Client: The target is the fungal mitochondrial CCA tRNA nucleotidyltransferase.

Target sequence: MSNISPTLTLNNTETKITDLLKQYTNYYNSSPNTKQPIVLRITGGWVRDKLLGHECHDIDIGIDHLSGVDFAEGLKEYVEKSGNTEALKGSIYKIEKNPDKSKHLETCTTKIYGFDIDFVNLRSESYTEESRIPSIEVGTPEEDALRRDATLNALFYNLSTMEVEDLTGRGLQDLKEGILRTPLEPKKTFLDDPLRCLRLIRFASNYNFKIEENTKKIILYTVFN

Starting minibinder: NEELRKKIKKYQKELKELKEEGDEEEFQKVLVKLIKTQAKAHGKEPDEDAEEDAKISTKYFMQ

Modelled complex:
């Protein structure tokens, strides 16, 4: 079985956005004050949609080693000093705060070249039997991929390598086959958050995908029992 | 929360019965209630997509 990393074709605006993000990332990583280099990854539905040949104007940027707010603020300063007034034209910085969670996990939403961009740390999630509210912490790319609702929604586009990353190991094949499968065992996934059952059904309906048979059996059990 | 668990079990039983009866409209209404109750049990506000999720899932389960 051959798993060949597919090539993504960026439209003109996406090229401008990724070029800007790479320029700032190189600037940030070259600073003597930077202790740990960062890597940006486009996450979520954008990668899936691009591979399916669909247009997507919502771009989520996952960042290792720096908060989304800190990255976005540094980018704004960088762009303003360079005089690139078109890149952030019409931007409105929206910070989503959660008083029950660490500030370094806050997201920043803004516009870059007219596209909506969310900046956020890569995350891991865990649940305890005592709390049904997840514990969310900074995570590795692998941990972030595993917390996603389906393998085909856990594909990343690495902006340093310009390559698709399939960190669950099944995402590209499942997308090719149109199969919805949880990255982790479905019994645990649905015990942690039963509403994920319904989200998978919505994805199946919206994209005309099939839910993997074992996953489907567990969904039926979870919803009715 | 014990009250929420009891509501969830009640709705799950109702959904089983409504599926067997083929009552799609009532199944969808009870499914909305289940979604909102489960969100509350997880310390969340119901998603704005709860009604649409219920509609799509009802079609899935009733077919």

Consultant: All structures here, and the effect of every substitution, come from computational predictions rather than measurements.

Client: What happens when the binder takes Phe27 to Leu and Phe61 to His?

Consultant: The pair is predicted to be harmful. Phe27 rests on the target's Phe224, and Phe61 on its Ile201, Leu220, Val223 and Phe224. In the variant, the binder sits differently: Leu27 has no stable partner and His61 only grazes target Tyr207. Lost hydrophobic packing is the likely cause, though the substitutions cannot be judged separately.

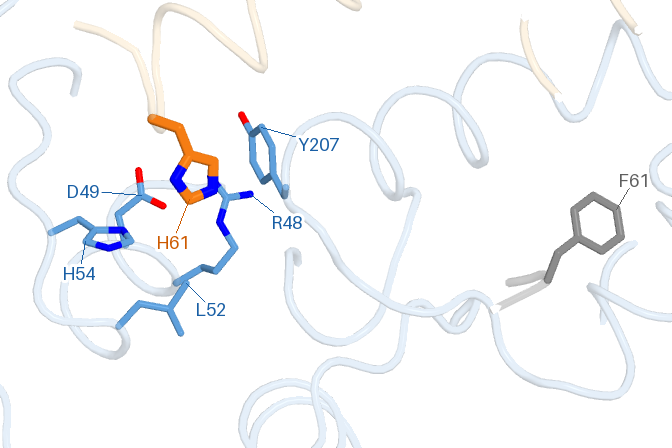
Phe61 to His near target Arg48, His54 and Tyr207, with the old binder overlaid on the new pose, the old side chain gray, the new one orange and target residues blue. The close-ups each come from a single predicted structure, whose polar contacts are dashed; some don't hold up in repeat predictions, and the text doesn't count them.

Client: And Ser57 to Ala, in helix 3?

Consultant: It is predicted to be harmless, with no real gain, so the starting design remains the running best. Both side chains lie against target Ile201, which suggests that the serine hydroxyl is dispensable.

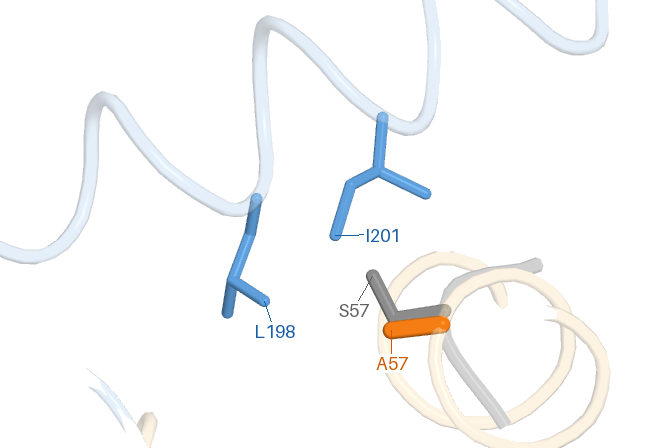
Ser57 to Ala beside target Leu198 and Ile201.

Client: What about Ile35 to Phe, in helix 2?

Consultant: This variant is predicted to be harmful. Ile35 touches target Leu195 and Leu198, and the ring also reaches Pro194, Cys197 and Val223. However, binder Gln12 loses its hydrogen bond to the backbone of target Val223. In this sequence, the added bulk may disturb the surrounding fit.

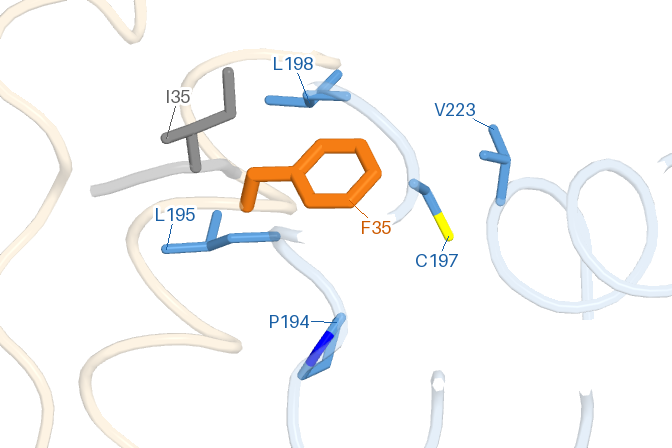
Ile35 to Phe among target Pro194, Leu195, Cys197, Leu198 and Val223.

Client: How do Arg5 to Asn and Ala41 to Gly fare?

Consultant: Together they are predicted to be harmful. Both positions are peripheral, at most brushing target Glu130, Arg132 or Ile133. Yet the binder's Gln12, Lys16 and His42 all lose hydrogen bonds to the target. Asparagine and glycine are poor helix formers, so the damage may be indirect.

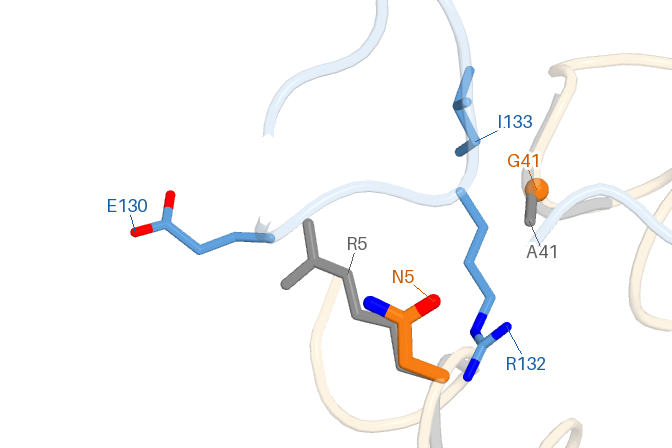
Arg5 to Asn and Ala41 to Gly near target Glu130, Arg132 and Ile133, with the old binder overlaid on the new pose.

Client: What does His42 to Asp do, at the end of helix 2?

Consultant: It is predicted to be helpful and gives a new running best. His42 leans on target Arg132 and Pro194 and hydrogen-bonds to the Asp192 backbone. Aspartate keeps only the Arg132 contact and adds a salt bridge to it, despite the nearby like charge of target Asp193. It may simply fit this loop region better than histidine.

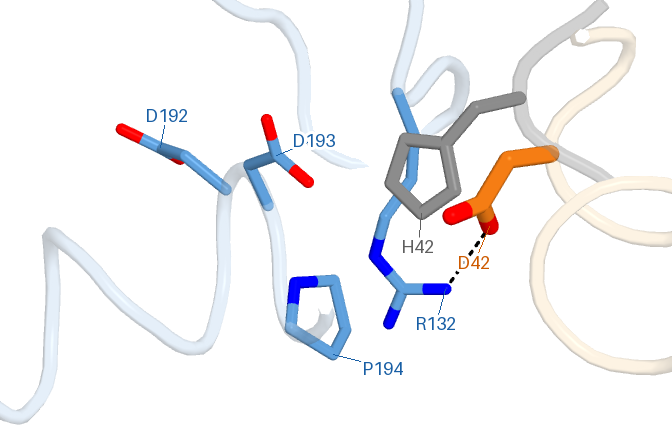
His42 to Asp with target Arg132, Asp192, Asp193 and Pro194.

Client: On that design, what about Ala39 to Arg with Asp53 to Leu?

Consultant: The combination is predicted to be helpful, and both are carried forward. Arg39 settles on target Leu195, which alanine hardly reaches, although it approaches the positive Arg199. Leu53 trades a salt bridge with target Arg202 for packing on that residue and Leu198, while binder Glu52 takes up a bridge to Arg202. Better nonpolar coverage with charge pairing preserved could explain the gain, but neither substitution can be credited alone.

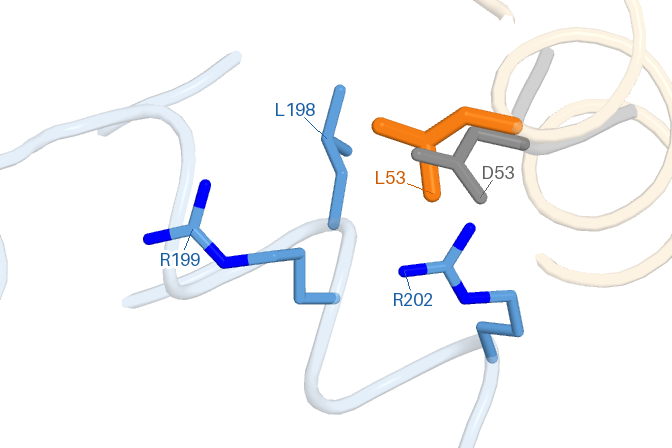
Asp53 to Leu beside target Leu198, Arg199 and Arg202.

Client: What if the charge is reversed, with Asp42 to Arg?

Consultant: The reversal is predicted to be harmless but no better, so Asp42 stays. Arginine gives up the salt bridge to target Arg132, yet lies against Arg132 and Asp193 and hydrogen-bonds to the Asp192 backbone. Binder Glu48 also pairs with target Arg199. Negative charge therefore seems inessential at position 42.

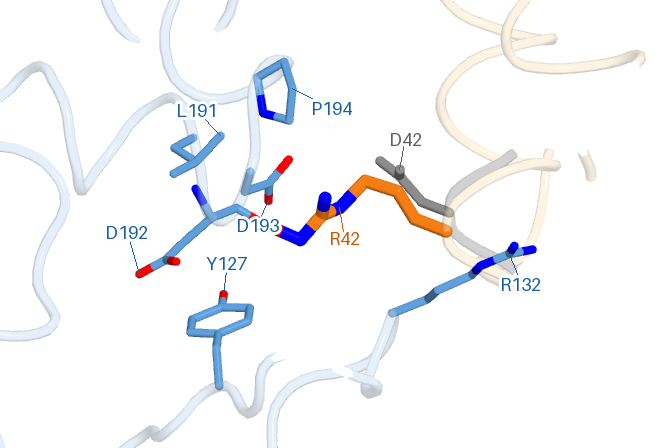
Asp42 to Arg near target Arg132, Asp192, Asp193 and Pro194.

Client: How about Lys16 to Arg together with Ile35 to Phe?

Consultant: These are predicted to be helpful, and the variant becomes the running best. Arg16 keeps lysine's contact with target Phe224 and adds a hydrogen bond to its backbone. Phe35 extends beyond target Leu195 and Leu198 to Pro194 and Val223. Binder Gln12 lets go of Val223, but binder Leu34 now meets it, and Arg39 forms a salt bridge with target Asp193. Since Phe35 is unfavorable in the starting design, either Arg16 or the intervening substitutions presumably make the difference.

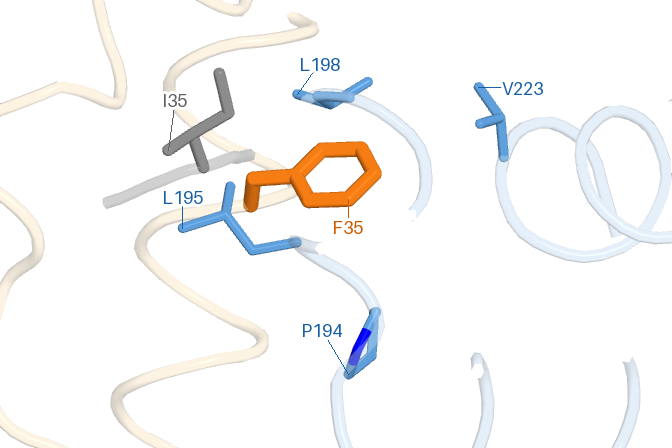
Ile35 to Phe among target Pro194, Leu195, Leu198 and Val223.

Client: What follows from Glu52 to Ser, in helix 3?

Consultant: Little changes: it is predicted to be harmless, and Glu52 is retained. Serine loses the salt bridge to target Arg202 and finds no lasting replacement. Binder Asp49 also pairs with that arginine, which may make the glutamate redundant.

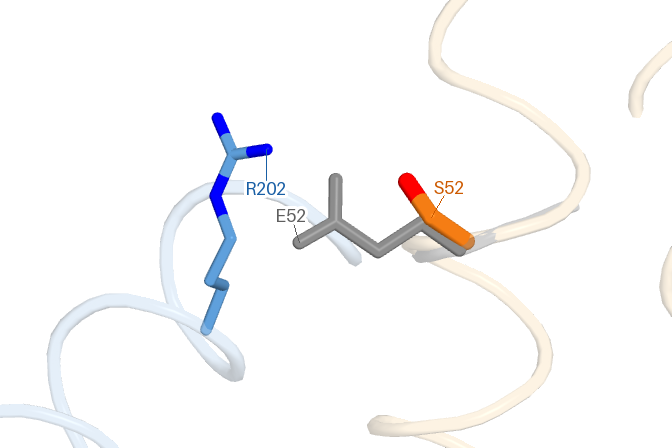
Glu52 to Ser beside target Arg202.

Client: And Lys19 to Gln with Glu52 to Pro?

Consultant: That pair is predicted to be severely harmful. Gln19 still touches target Phe224. Pro52 loses the bridge to target Arg202, as does binder Asp49, and Leu53 leaves target Leu195. Because serine is tolerated at position 52, distortion of helix 3 by proline is a plausible cause, though Gln19 may contribute.

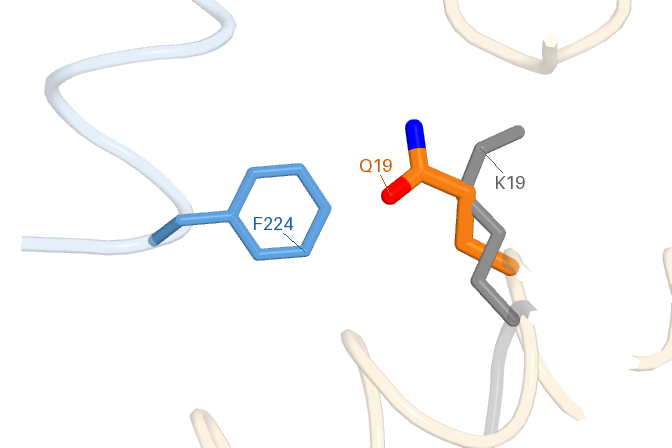
Lys19 to Gln beside target Phe224.

Client: What about Gly43 to Phe and Ser57 to Leu?

Consultant: They are predicted to be very harmful. In the running best, Gly43 skims target Ile133 from a loop and Ser57 sits against target Ile201. The variant cannot be placed reliably, so contacts offer no explanation. The loop may need glycine's flexibility, or position 57 may have room only for something small, like serine or alanine.

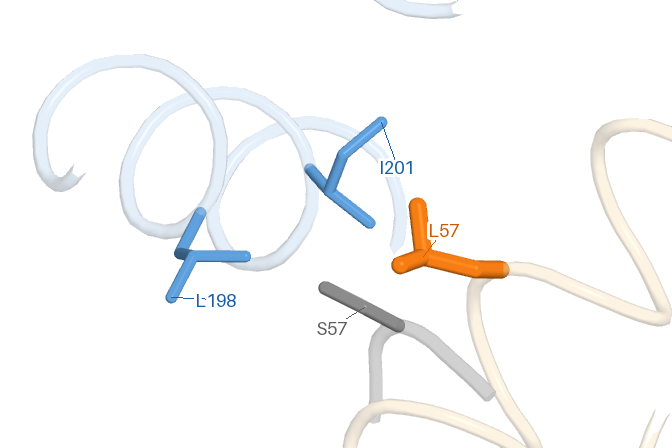
Ser57 to Leu with target Leu198 and Ile201.

Client: What does the reversion Arg16 to Lys do?

Consultant: It is predicted to be harmless, and the running best keeps Arg16. Lysine still lies on target Phe224, hydrogen-bonding to Asn225 in place of the Phe224 backbone. This points to Phe35 as the main source of their joint gain, apparently depending on the earlier substitutions at positions 39, 42 or 53.

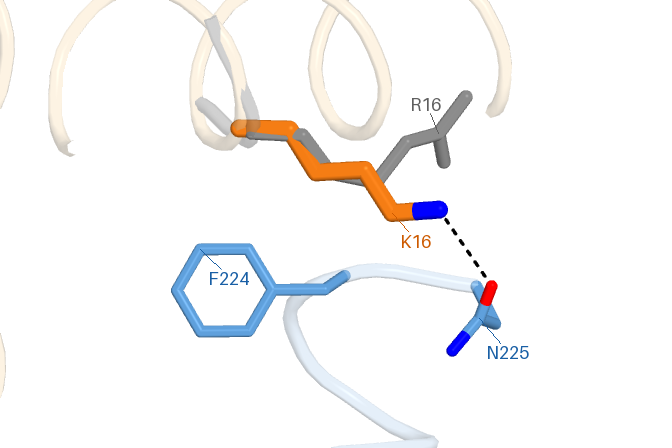
Arg16 to Lys beside target Phe224 and Asn225.

Client: How do Gln12 to Leu and Ile56 to Tyr fare?

Consultant: The effect is predicted to be strongly harmful. Gln12 hydrogen-bonds to the backbone of target Thr222 and touches Phe224 and Asn225. Leucine cannot make that bond and ends up on target Pro194 as the binder shifts. Position 56 moves from target Arg202 to Ser205, and binder Leu15 leaves target Phe224. Losing a polar anchor, adding a bulky ring, or both could displace the helices.

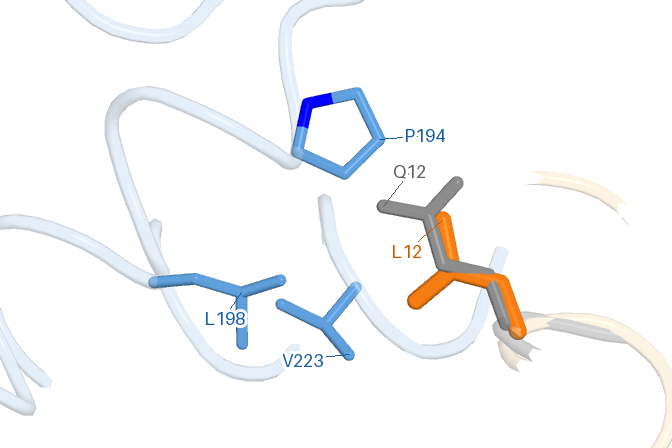
Gln12 to Leu near target Pro194, Leu198 and Val223, with the old binder overlaid on the new pose.

Client: And Leu15 to Phe, in helix 1?

Consultant: This is predicted to be harmful. Either side chain rests on target Phe224, so the contacts do not explain the loss. Leucine's shape may just suit the space better.

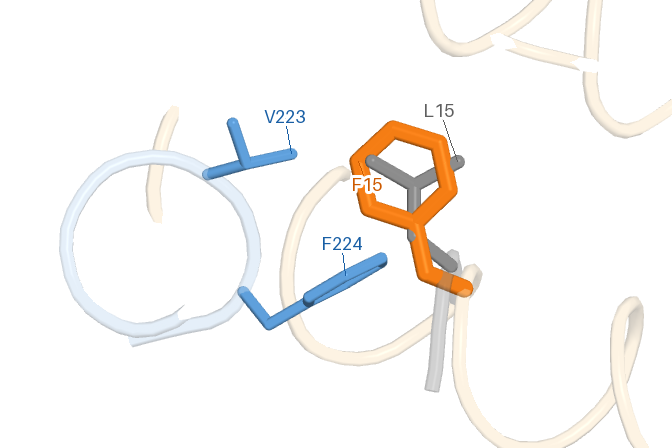
Leu15 to Phe beside target Val223 and Phe224.

Client: What happens with Tyr60 to Asp?

Consultant: It is predicted to be severely harmful. Tyr60 covers target Ile201 from helix 3, whereas aspartate only brushes target Lys216. Binder Glu52 also loses its bridge to target Arg202. A short, charged side chain is probably a poor cover for this hydrophobic surface.

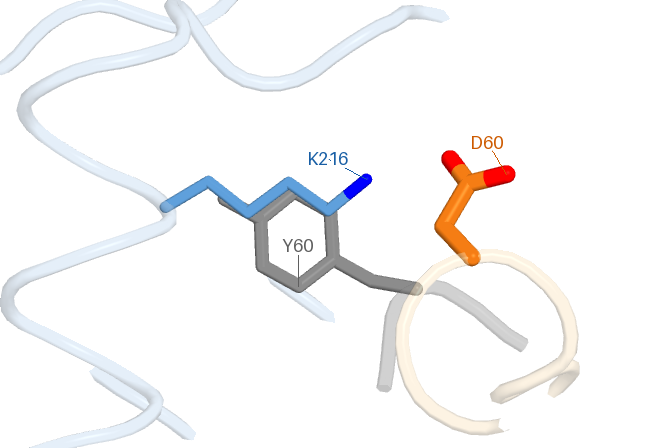
Tyr60 to Asp near target Lys216, with the old binder overlaid on the new pose.

Client: What about Lys44 to Leu, in the loop after helix 2?

Consultant: Leucine there is predicted to be harmful. Lys44 lies along target Arg132, hydrogen-bonds to the backbones of Arg132 and Asp192, and forms a salt bridge with Asp193. Leucine merely touches target Ile133, so the missing amino group likely accounts for the loss.

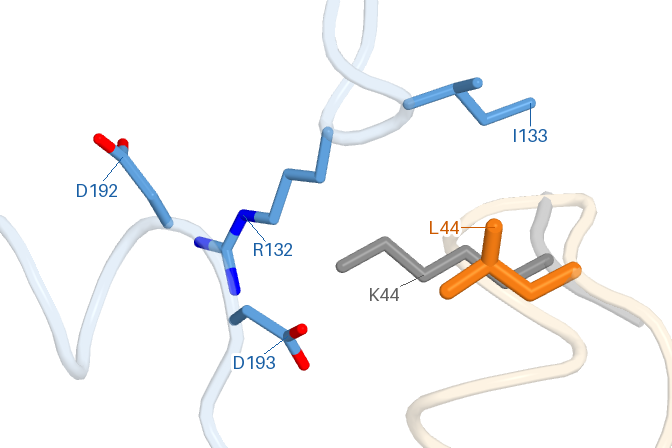
Lys44 to Leu with target Arg132, Ile133, Asp192 and Asp193.

Client: Which design is best overall?

Consultant: The one carrying Lys16 to Arg, Ile35 to Phe, Ala39 to Arg, His42 to Asp and Asp53 to Leu. It is predicted to be far better than the start, with a confidently modelled interface.

Final sequence: NEELRKKIKKYQKELRELKEEGDEEEFQKVLVKLFKTQRKADGKEPDEDAEELAKISTKYFMQ

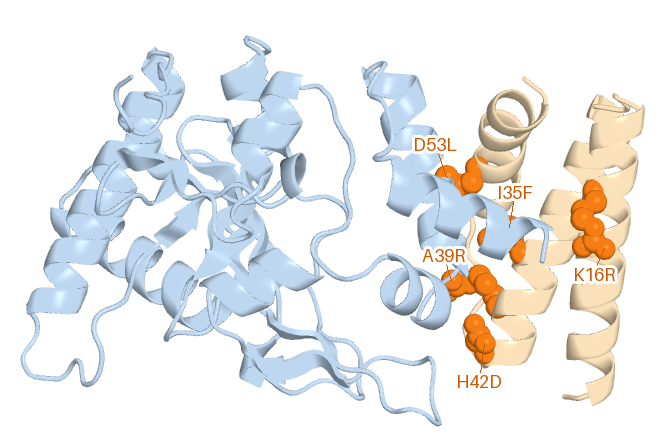
The final complex, with the target pale blue, the binder pale orange and side chains that differ from the start as orange spheres.

Client: So what does this target want from a binder?

Consultant: The predictions favor hydrophobic cover over the target's helices: binder Phe35 and Leu53 on its Leu195 and Leu198, Tyr60 and Phe61 on its Ile201, and Leu15, Phe27 and Phe61 around its Phe224. They also favor polar anchors, with Gln12 bonding to the backbone of target Thr222, Lys44 and Arg39 pairing with target Asp193, and an acidic side chain facing target Arg202. Several of these preferences rest only on paired substitutions.

The binder tolerates lysine or arginine at 16, aspartate or arginine at 42, glutamate or serine at 52, and serine or alanine at 57. The predictions disfavor aspartate at 60, leucine at 44 and phenylalanine at 15. Less certainly, they argue against poor helix formers within the helices and added bulk at 43, 56 or 57. Extra contacts alone are no guarantee, since phenylalanine at 35 is favored only after other interface positions have changed.